Q: The target is the ribonuclease P protein component from Pigmentibacter: MQNQTNFLIEKIENFSLFFEKARKIKTNYFLFYFQVNNSLIDSSVLKYAIISSKKGVHKRAVKRNKARRRIRHALFSVLKTFDLPSEIALDIVFMANRSVLSVTWEQLLEEISLILQKSLKEKEKGFERK

The starting nanobody is: QVQLQESGGGLVQAGGSLRLSCAKSGRTGPTQIWGWFRQAPGKEREFVAAIKVSSDRTNYADSVKGRFTILRDKGMNTAYLQMNSLEPEDTAVYYCAAYEKNEKTGFLYRFWGQGTQVTVSS

A model of the two together, with the target as the first chain:
Amino acid sequence: MQNQTNFLIEKIENFSLFFEKARKIKTNYFLFYFQVNNSLIDSSVLKYAIISSKKGVHKRAVKRNKARRRIRHALFSVLKTFDLPSEIALDIVFMANRSVLSVTWEQLLEEISLILQKSLKEKEKGFERK
Amino acid sequence: QVQLQESGGGLVQAGGSLRLSCAKSGRTGPTQIWGWFRQAPGKEREFVAAIKVSSDRTNYADSVKGRFTILRDKGMNTAYLQMNSLEPEDTAVYYCAAYEKNEKTGFLYRFWGQGTQVTVSS
Repeated sequence: MQNQTNFLIEKIENFSLFFEKARKIKTNYFLFYFQVNNSLIDSSVLKYAIISSKKGVHKRAVKRNKARRRIRHALFSVLKTFDLPSEIALDIVFMANRSVLSVTWEQLLEEISLILQKSLKEKEKGFERK
Repeated sequence: QVQLQESGGGLVQAGGSLRLSCAKSGRTGPTQIWGWFRQAPGKEREFVAAIKVSSDRTNYADSVKGRFTILRDKGMNTAYLQMNSLEPEDTAVYYCAAYEKNEKTGFLYRFWGQGTQVTVSS
């Protein structure tokens, strides 16, 4: 049996209201936008998108695609062992920086792991009134 | 490839009932969760109901709770949405969704149907 990550992964299709409500964290390798909500399907949900622009990354499509692939593969690698709480719907967008093309694999994994943990801390700050 | 086909939509008077069906076919794995969503004109697609196959635990949108029931068959290829006490506000295209676990990644992935129109007249 495989490791049980038991959450839904899918791409974000529509951004119309996402960026208005999303919180932002700047890193050396990308801008990270996220929004945390409650899940409606009795399973955790992660929706993601990775943006790689000419201005932010490179004029050549091959380089932009490489940046996207590096972030995607690192994200999926981190998620295989990441503990996402069962009631969470997390929407995330990575806006790649050109440094993603040269960052070490280990640094990229570490940064993505850290940023995912930070995104969940906002949910933790909810507590009883007193 | 996984294919989902909804049926049972149509025109119904307020207060009436409809039962939607969703059949899964093609290259399929075991369904973990069934879902129903709807999209009214000019609105975003919204959650209606879900059932987790392993436990038969259900969730409903507040707007349909007590009126709609999600059901599934034992064969894991068919889900239903029983819709009672229909209101004009229930008018929408209804989409079924099936969530399957990819054995290589361990993650769930969602597949959509094509949608079926439900129209509730006053």

A: All structures and changes in binding discussed here are computed predictions, not measurements.

Q: Numbering each chain sequentially, the first edit is Y99I in the nanobody's CDR3. Tyr99 rests against target Leu8 and Ile41. How does isoleucine fare?

A: It comes out far behind the starting design in the prediction, with no reliable placement on the target. The smaller, branched side chain may fail to span those two hydrophobic residues in this setting.

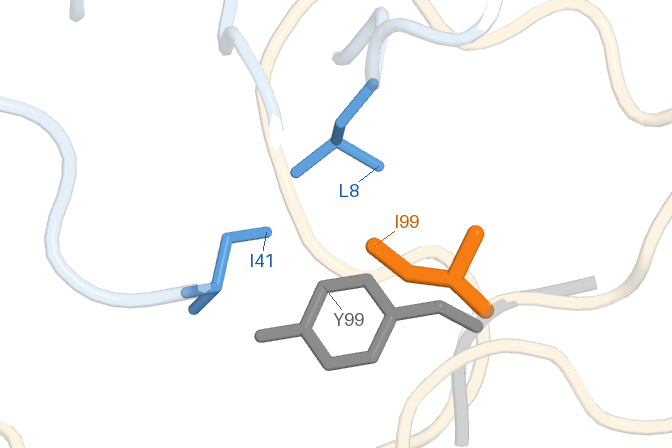
Y99I is overlaid on the earlier pose near target Leu8 and Ile41, with the old side chain gray, the new orange and target residues blue. In every panel, a dashed line is a polar contact in that particular model; only those that persist from model to model count as bonds in the text.

Q: What about Y99Q with G106L? Besides that tyrosine, this replaces Gly106, whose backbone hydrogen-bonds to target Thr5.

A: The prediction puts this mutant far behind, and its position is uncertain. Polar glutamine may suit the hydrophobic patch poorly, or CDR3 may need glycine's flexibility.

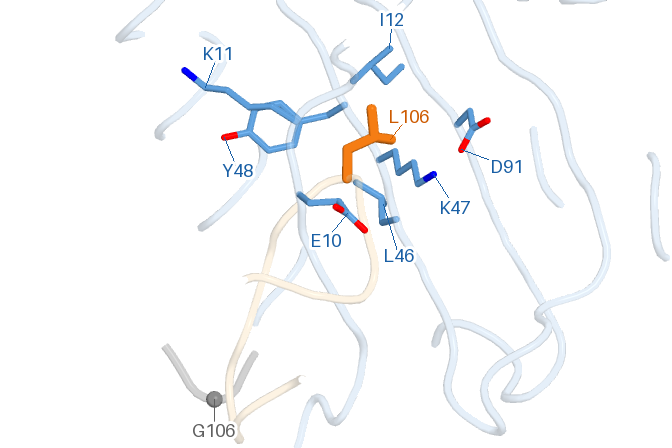
G106L is overlaid on the earlier pose, with target residues including Glu10, Ile12 and Lys47.

Q: And T105V with L108F? Thr105 grazes target Thr5 and Lys80. Leu108 lies against target Phe7 and Leu8, and its backbone bonds to those of Phe7 and Ile9.

A: The pair falls far behind in the prediction, leaving no trustworthy contacts. A bulky ring might disturb the backbone pairing, though the valine could also contribute.

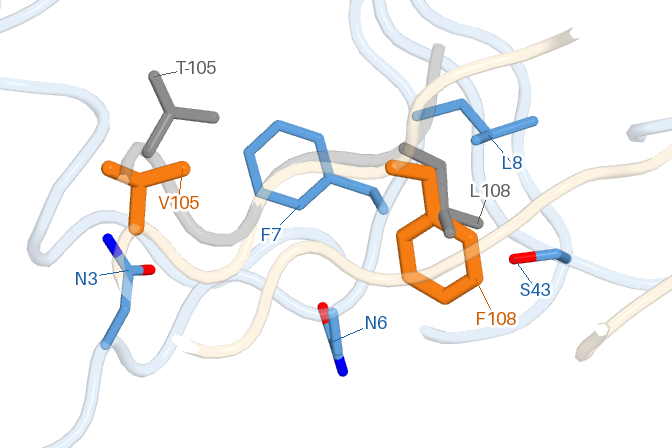
L108F and T105V appear with target Asn6, Phe7 and Leu8.

Q: Suppose L108V comes with A50R and Y109L? Ala50 in CDR2 touches target Ile41, while Tyr109 brushes target Leu8, Ile9 and Phe76.

A: That mutant comes out far behind, without a convincing predicted complex. One suspect is the long, charged arginine where a methyl group met a hydrophobic side chain.

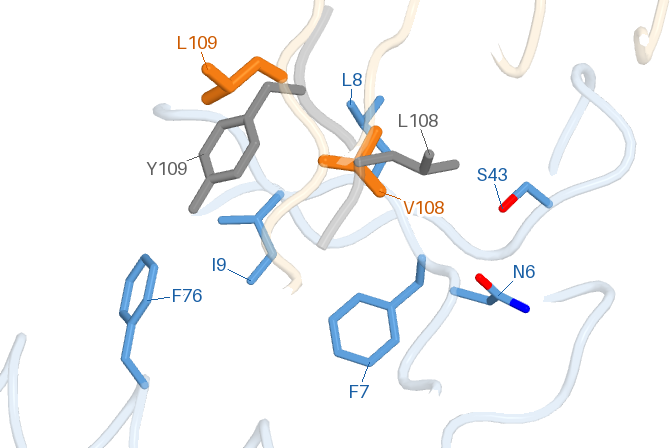
L108V and Y109L are superimposed on the earlier pose beside target Phe7, Leu8, Ile9 and Phe76.

Q: How about R57N, Y99M and F107Y? Arg57 leans on target Asp42, and Tyr99 on Leu8 and Ile41. Phe107 nestles among target Thr5, Phe7, Ile9, Phe76, Leu79 and Lys80.

A: Together they land far behind in the prediction, with no settled binding mode. Burying a hydroxyl in that largely nonpolar pocket could be costly, but the three effects cannot be separated.

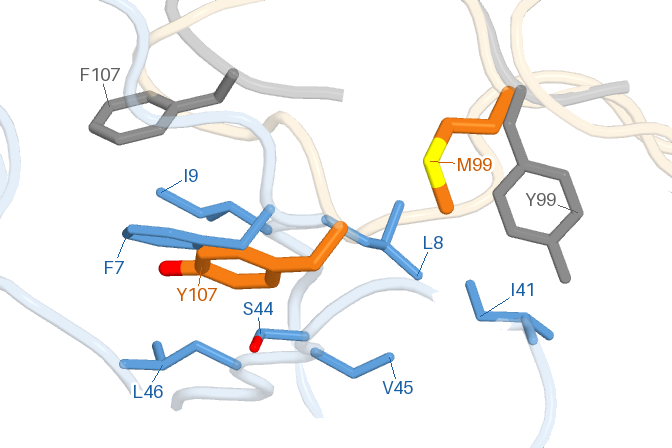
F107Y and Y99M are overlaid on the earlier pose with target Phe7, Leu8, Ile9 and Ile41.

Q: What if F107H and L108V replace that pocket's phenylalanine and the leucine lying on target Phe7 and Leu8?

A: In the prediction, this comes out far behind and cannot be placed reliably. Histidine is more polar and valine shorter than what they replace, so both may weaken hydrophobic packing.

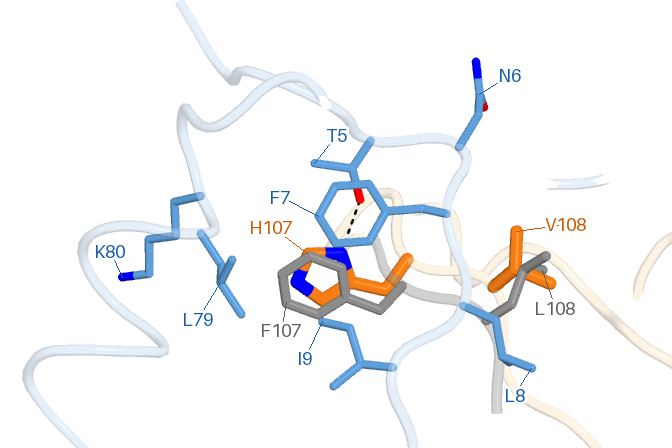
F107H and L108V are shown among target Phe7, Leu8, Ile9 and Leu79.

Q: Consider A50L, G106L and F107V, changing the contact with target Ile41, the glycine bonded to target Thr5 and the pocket's ring. What happens?

A: They finish far behind in the prediction, with the arrangement unresolved. Valine may underfill the pocket, while either leucine could crowd a site that held a tiny residue.

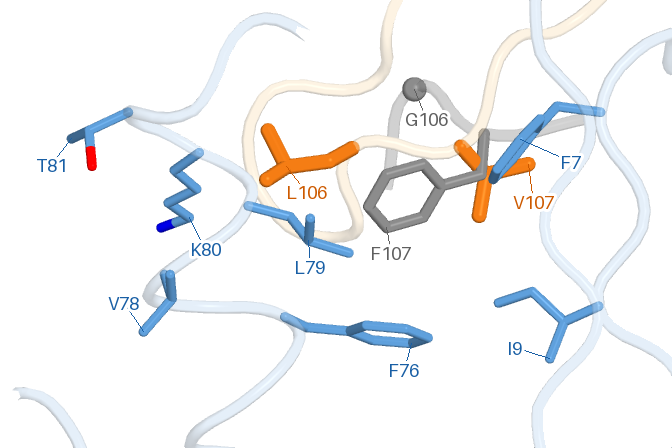
F107V and G106L appear with target Phe7, Ile9, Phe76 and Leu79.

Q: And K52I, K101D and F107Y? Lys52 touches target Asp42 and hydrogen-bonds to its backbone, Lys101 skims target Asn6, and Phe107 fills the pocket.

A: The prediction leaves this mutant far behind, with no dependable pose. Isoleucine cannot donate lysine's side-chain hydrogen bond, which may compound any cost of a hydroxyl in the pocket.

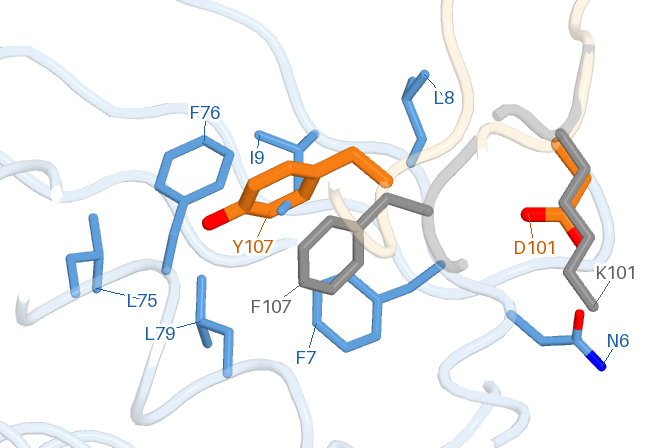
F107Y and K101D are superimposed on the earlier pose near target Asn6, Phe7, Ile9 and Phe76.

Q: What do Y109G and R110F do? Tyr109 lightly touches target Leu8, Ile9 and Phe76. Arg110 forms a salt bridge with target Glu10, though it also sits near the positive target Lys47.

A: They come out far behind in the prediction, and no clear interface emerges. Losing the salt bridge may outweigh any relief from repulsion, and glycine could loosen the loop.

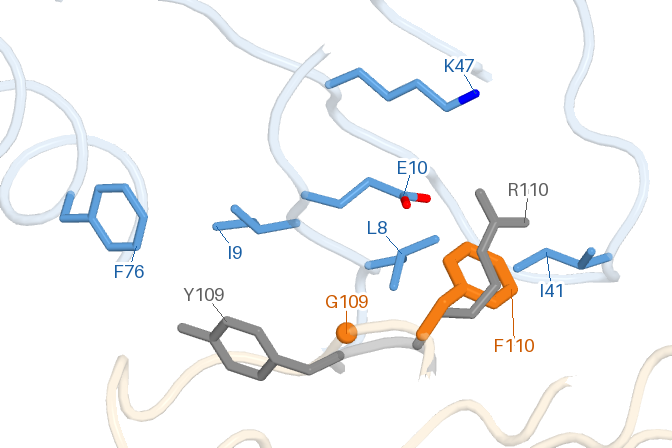
R110F and Y109G are overlaid on the earlier pose beside target Ile9, Glu10 and Lys47.

Q: How do A50F, F107M and Y109F fare? The original residues meet target Ile41, occupy the pocket and graze target Ile9, respectively.

A: Far behind is where the prediction puts them, without a credible placement. All three replacements are hydrophobic, which suggests that size and shape matter too.

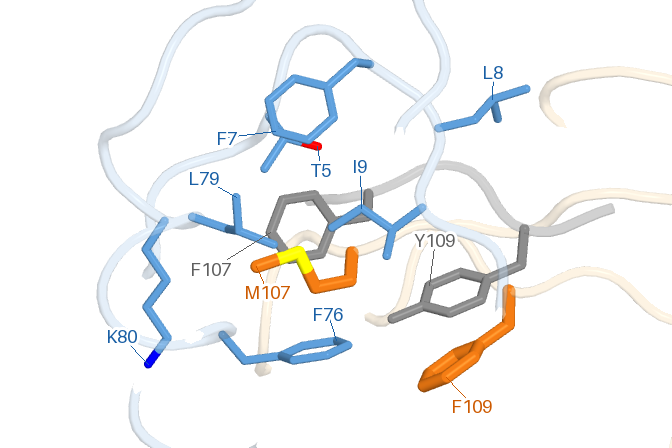
F107M and Y109F are drawn with target Phe7, Ile9, Phe76 and Leu79.

Q: What about Y99M with K101D, replacing the tyrosine on target Leu8 and Ile41 and the lysine near target Asn6?

A: This pair comes out far behind in the prediction, so the starting design is still the running best. No contacts can be trusted; the lost ring or the reversed charge might unsettle CDR3.

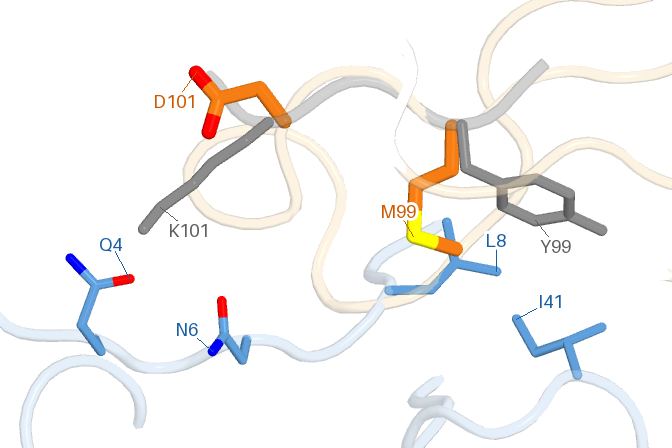
Y99M and K101D are overlaid on the earlier pose with target Asn6, Leu8 and Ile41.

Q: What does E100Q do? Glu100 in CDR3 has no consistent contact with the target.

A: It comes out ahead in the prediction and becomes the running best. Gln100 has no lasting contact either, but binder Arg110 now packs against its salt-bridge partner, target Glu10. Removing a negative charge may help the loop settle, though the contacts offer no direct explanation.

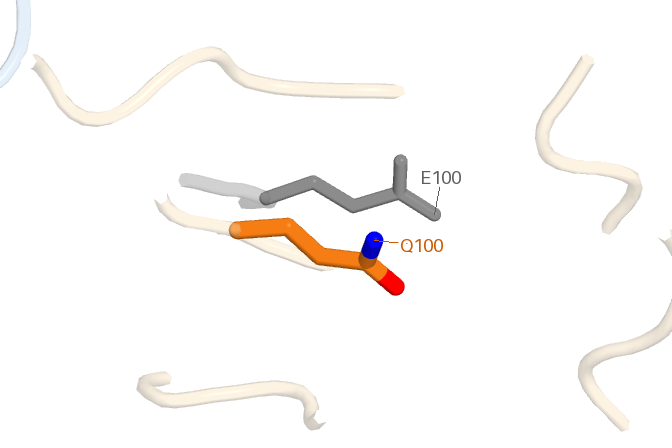
E100Q is shown with no target residue close enough to draw.

Q: With E100Q carried forward, what about K52R, T105D and Y109P? Lys52 bonds to the backbone of target Asp42, Thr105 skims target Thr5, and Tyr109 brushes target Leu8, Ile9 and Phe76.

A: The mutant drops far behind the running best in the prediction and has no reliable pose. Proline may distort the backbone beside binder Leu108, where it pairs with the target, but no edit is isolated.

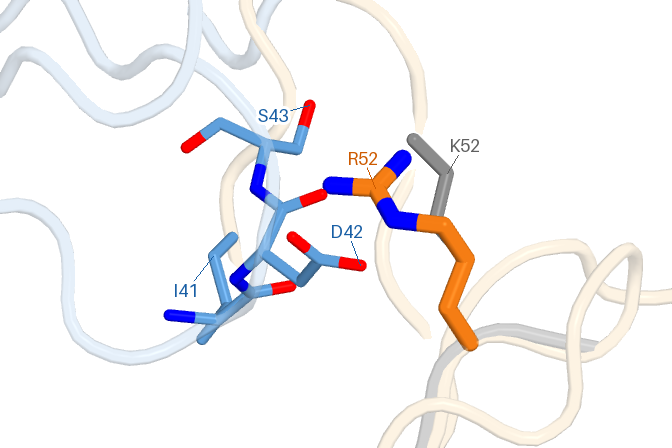
K52R is superimposed on the earlier pose near target Ile41, Asp42 and Ser43.

Q: And Y99I on the design carrying Gln100, where Tyr99 still meets target Leu8 and Ile41?

A: It comes out far behind in the prediction, its placement again uncertain. E100Q alone apparently cannot make up for losing the ring.

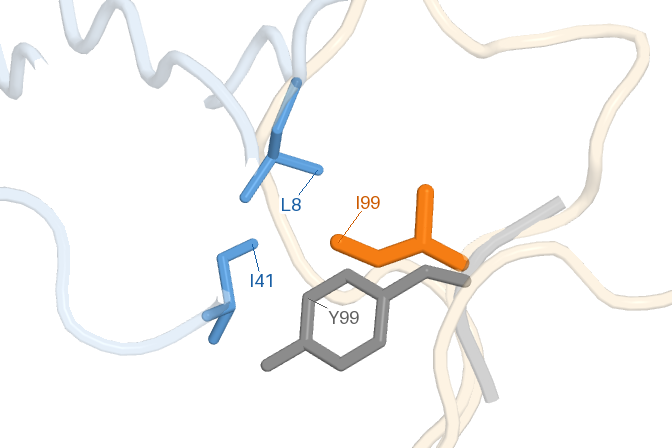
Y99I is overlaid on the earlier pose beside target Leu8 and Ile41.

Q: What happens with Q32E, K52R and S55T? Gln32 in CDR1 grazes target Asn6. In CDR2, Lys52 holds target Asp42, which Ser55 only just reaches.

A: The prediction puts this mutant ahead, and all three edits join the running best. Arg52 keeps the packing and backbone hydrogen bond with target Asp42 and adds a salt bridge. Glu32 has no steady partner, and Thr55 remains peripheral. Binder Tyr109 gains packing against target Ile9, while binder Ile33 and Phe107 lose it against target Ile41 and Lys80, respectively.

Arginine's broad charged group can engage backbone and carboxylate together, a plausible source of the gain. It cannot take sole credit, however, and it was not enough alongside T105D and Y109P.

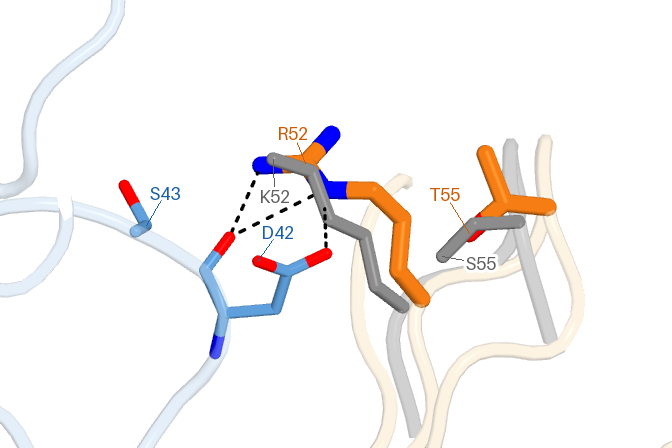
K52R and S55T appear beside target Asp42 and Ser43.

Q: From there, what about Y99I with E103P? Tyr99 rests on target Leu8 and Ile41, and Glu103 makes no steady target contact.

A: This pair comes out ahead in the prediction and becomes the running best. Ile99 keeps only the contact with target Leu8, but framework Phe47 now reaches target Ile41, and binder Arg110 gains target Leu8. Pro103 has no consistent partner.

Since Y99I alone fell far behind twice, its surroundings seem decisive. Proline may stiffen CDR3 into a shape that accommodates isoleucine, or the three edits just inherited may supply the support.

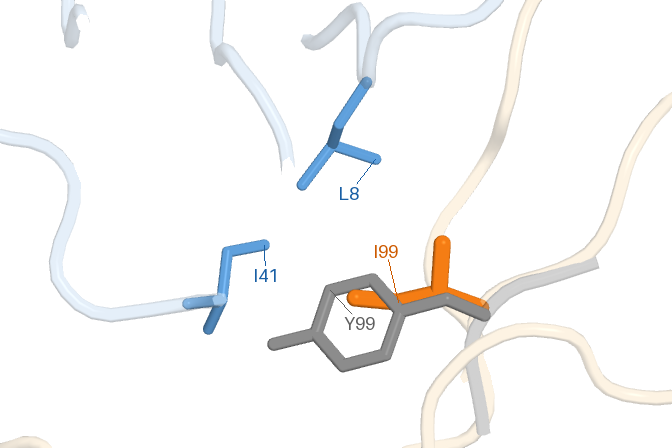
Y99I is shown with target Leu8 and Ile41.

Q: How does I99M compare, given that Ile99 touches target Leu8?

A: It comes out about level in the prediction, so the running best keeps isoleucine. Met99 reaches both target Leu8 and Ile41, and binder Asn59 gains a hydrogen bond to the backbone of target Asp42. The cost of ordering a flexible methionine may offset those additions.

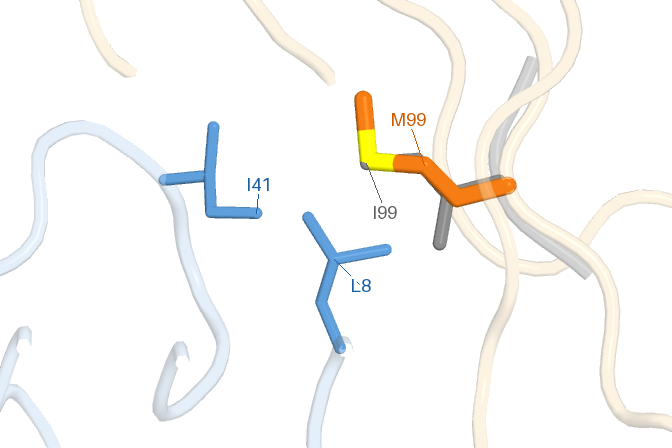
I99M is drawn beside target Leu8 and Ile41.

Q: And L108M with Y109D? Leu108 lies against target Asn6, Phe7 and Leu8, with backbone bonds to Phe7 and Ile9. Tyr109 rests on target Ile9.

A: The pair falls far behind the running best in the prediction. Met108 keeps the packing but loses the backbone bond to target Ile9, and Asp109 only grazes target Leu8. Binder Ile99 also loses its packing there. New contacts from binder Ile33 to target Ser43 and binder Asn59 to the backbone of target Leu40 do not compensate. A charge beside this hydrophobic strand may loosen the pairing, although methionine could share the blame.

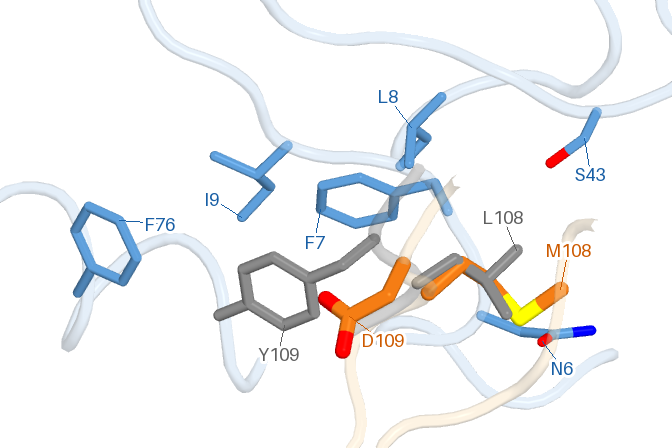
L108M and Y109D appear with target Phe7, Leu8, Ile9 and Phe76.

Q: Which design is best overall?

A: The one carrying Q32E, K52R, S55T, Y99I, E100Q and E103P, which comes out far ahead of the start in the prediction and has a confidently modelled interface.

Its sequence is: QVQLQESGGGLVQAGGSLRLSCAKSGRTGPTEIWGWFRQAPGKEREFVAAIRVSTDRTNYADSVKGRFTILRDKGMNTAYLQMNSLEPEDTAVYYCAAIQKNPKTGFLYRFWGQGTQVTVSS

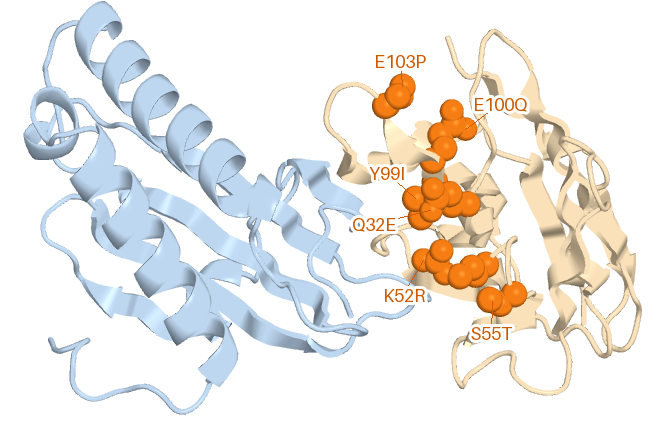
The whole final complex shows the target in pale blue, the binder in pale orange and the side chains that differ from the start as orange spheres.

Q: What does this target want from a binder?

A: The predictions favor a CDR3 that pairs with the target backbone at Phe7 and Ile9 through binder Leu108. Beside it, they favor phenylalanine at 107 in the nonpolar pocket between strand and helix, glycine at 106 bonding to target Thr5, and tyrosine at 109 against target Ile9. Position 99 suits a hydrophobic side chain on target Leu8, with isoleucine or methionine tolerated only in the more extensively edited design. Binder Phe47, the small Ala50 and Asn59 cover target Ile41.

Around that core, the favored design pairs binder Arg52 and Arg57 with target Asp42, and binder Arg110 with target Glu10, while framework Glu44 hydrogen-bonds to target Asn14 and Ser16. Residues without steady contacts, such as Gln100, can matter too.

The predictions argue against bulk at binder positions 50 and 106, replacing Phe107, Leu108 or Arg110, and putting glycine, proline or aspartate at 109. Those edits all came in combinations, so each individual warning remains an inference.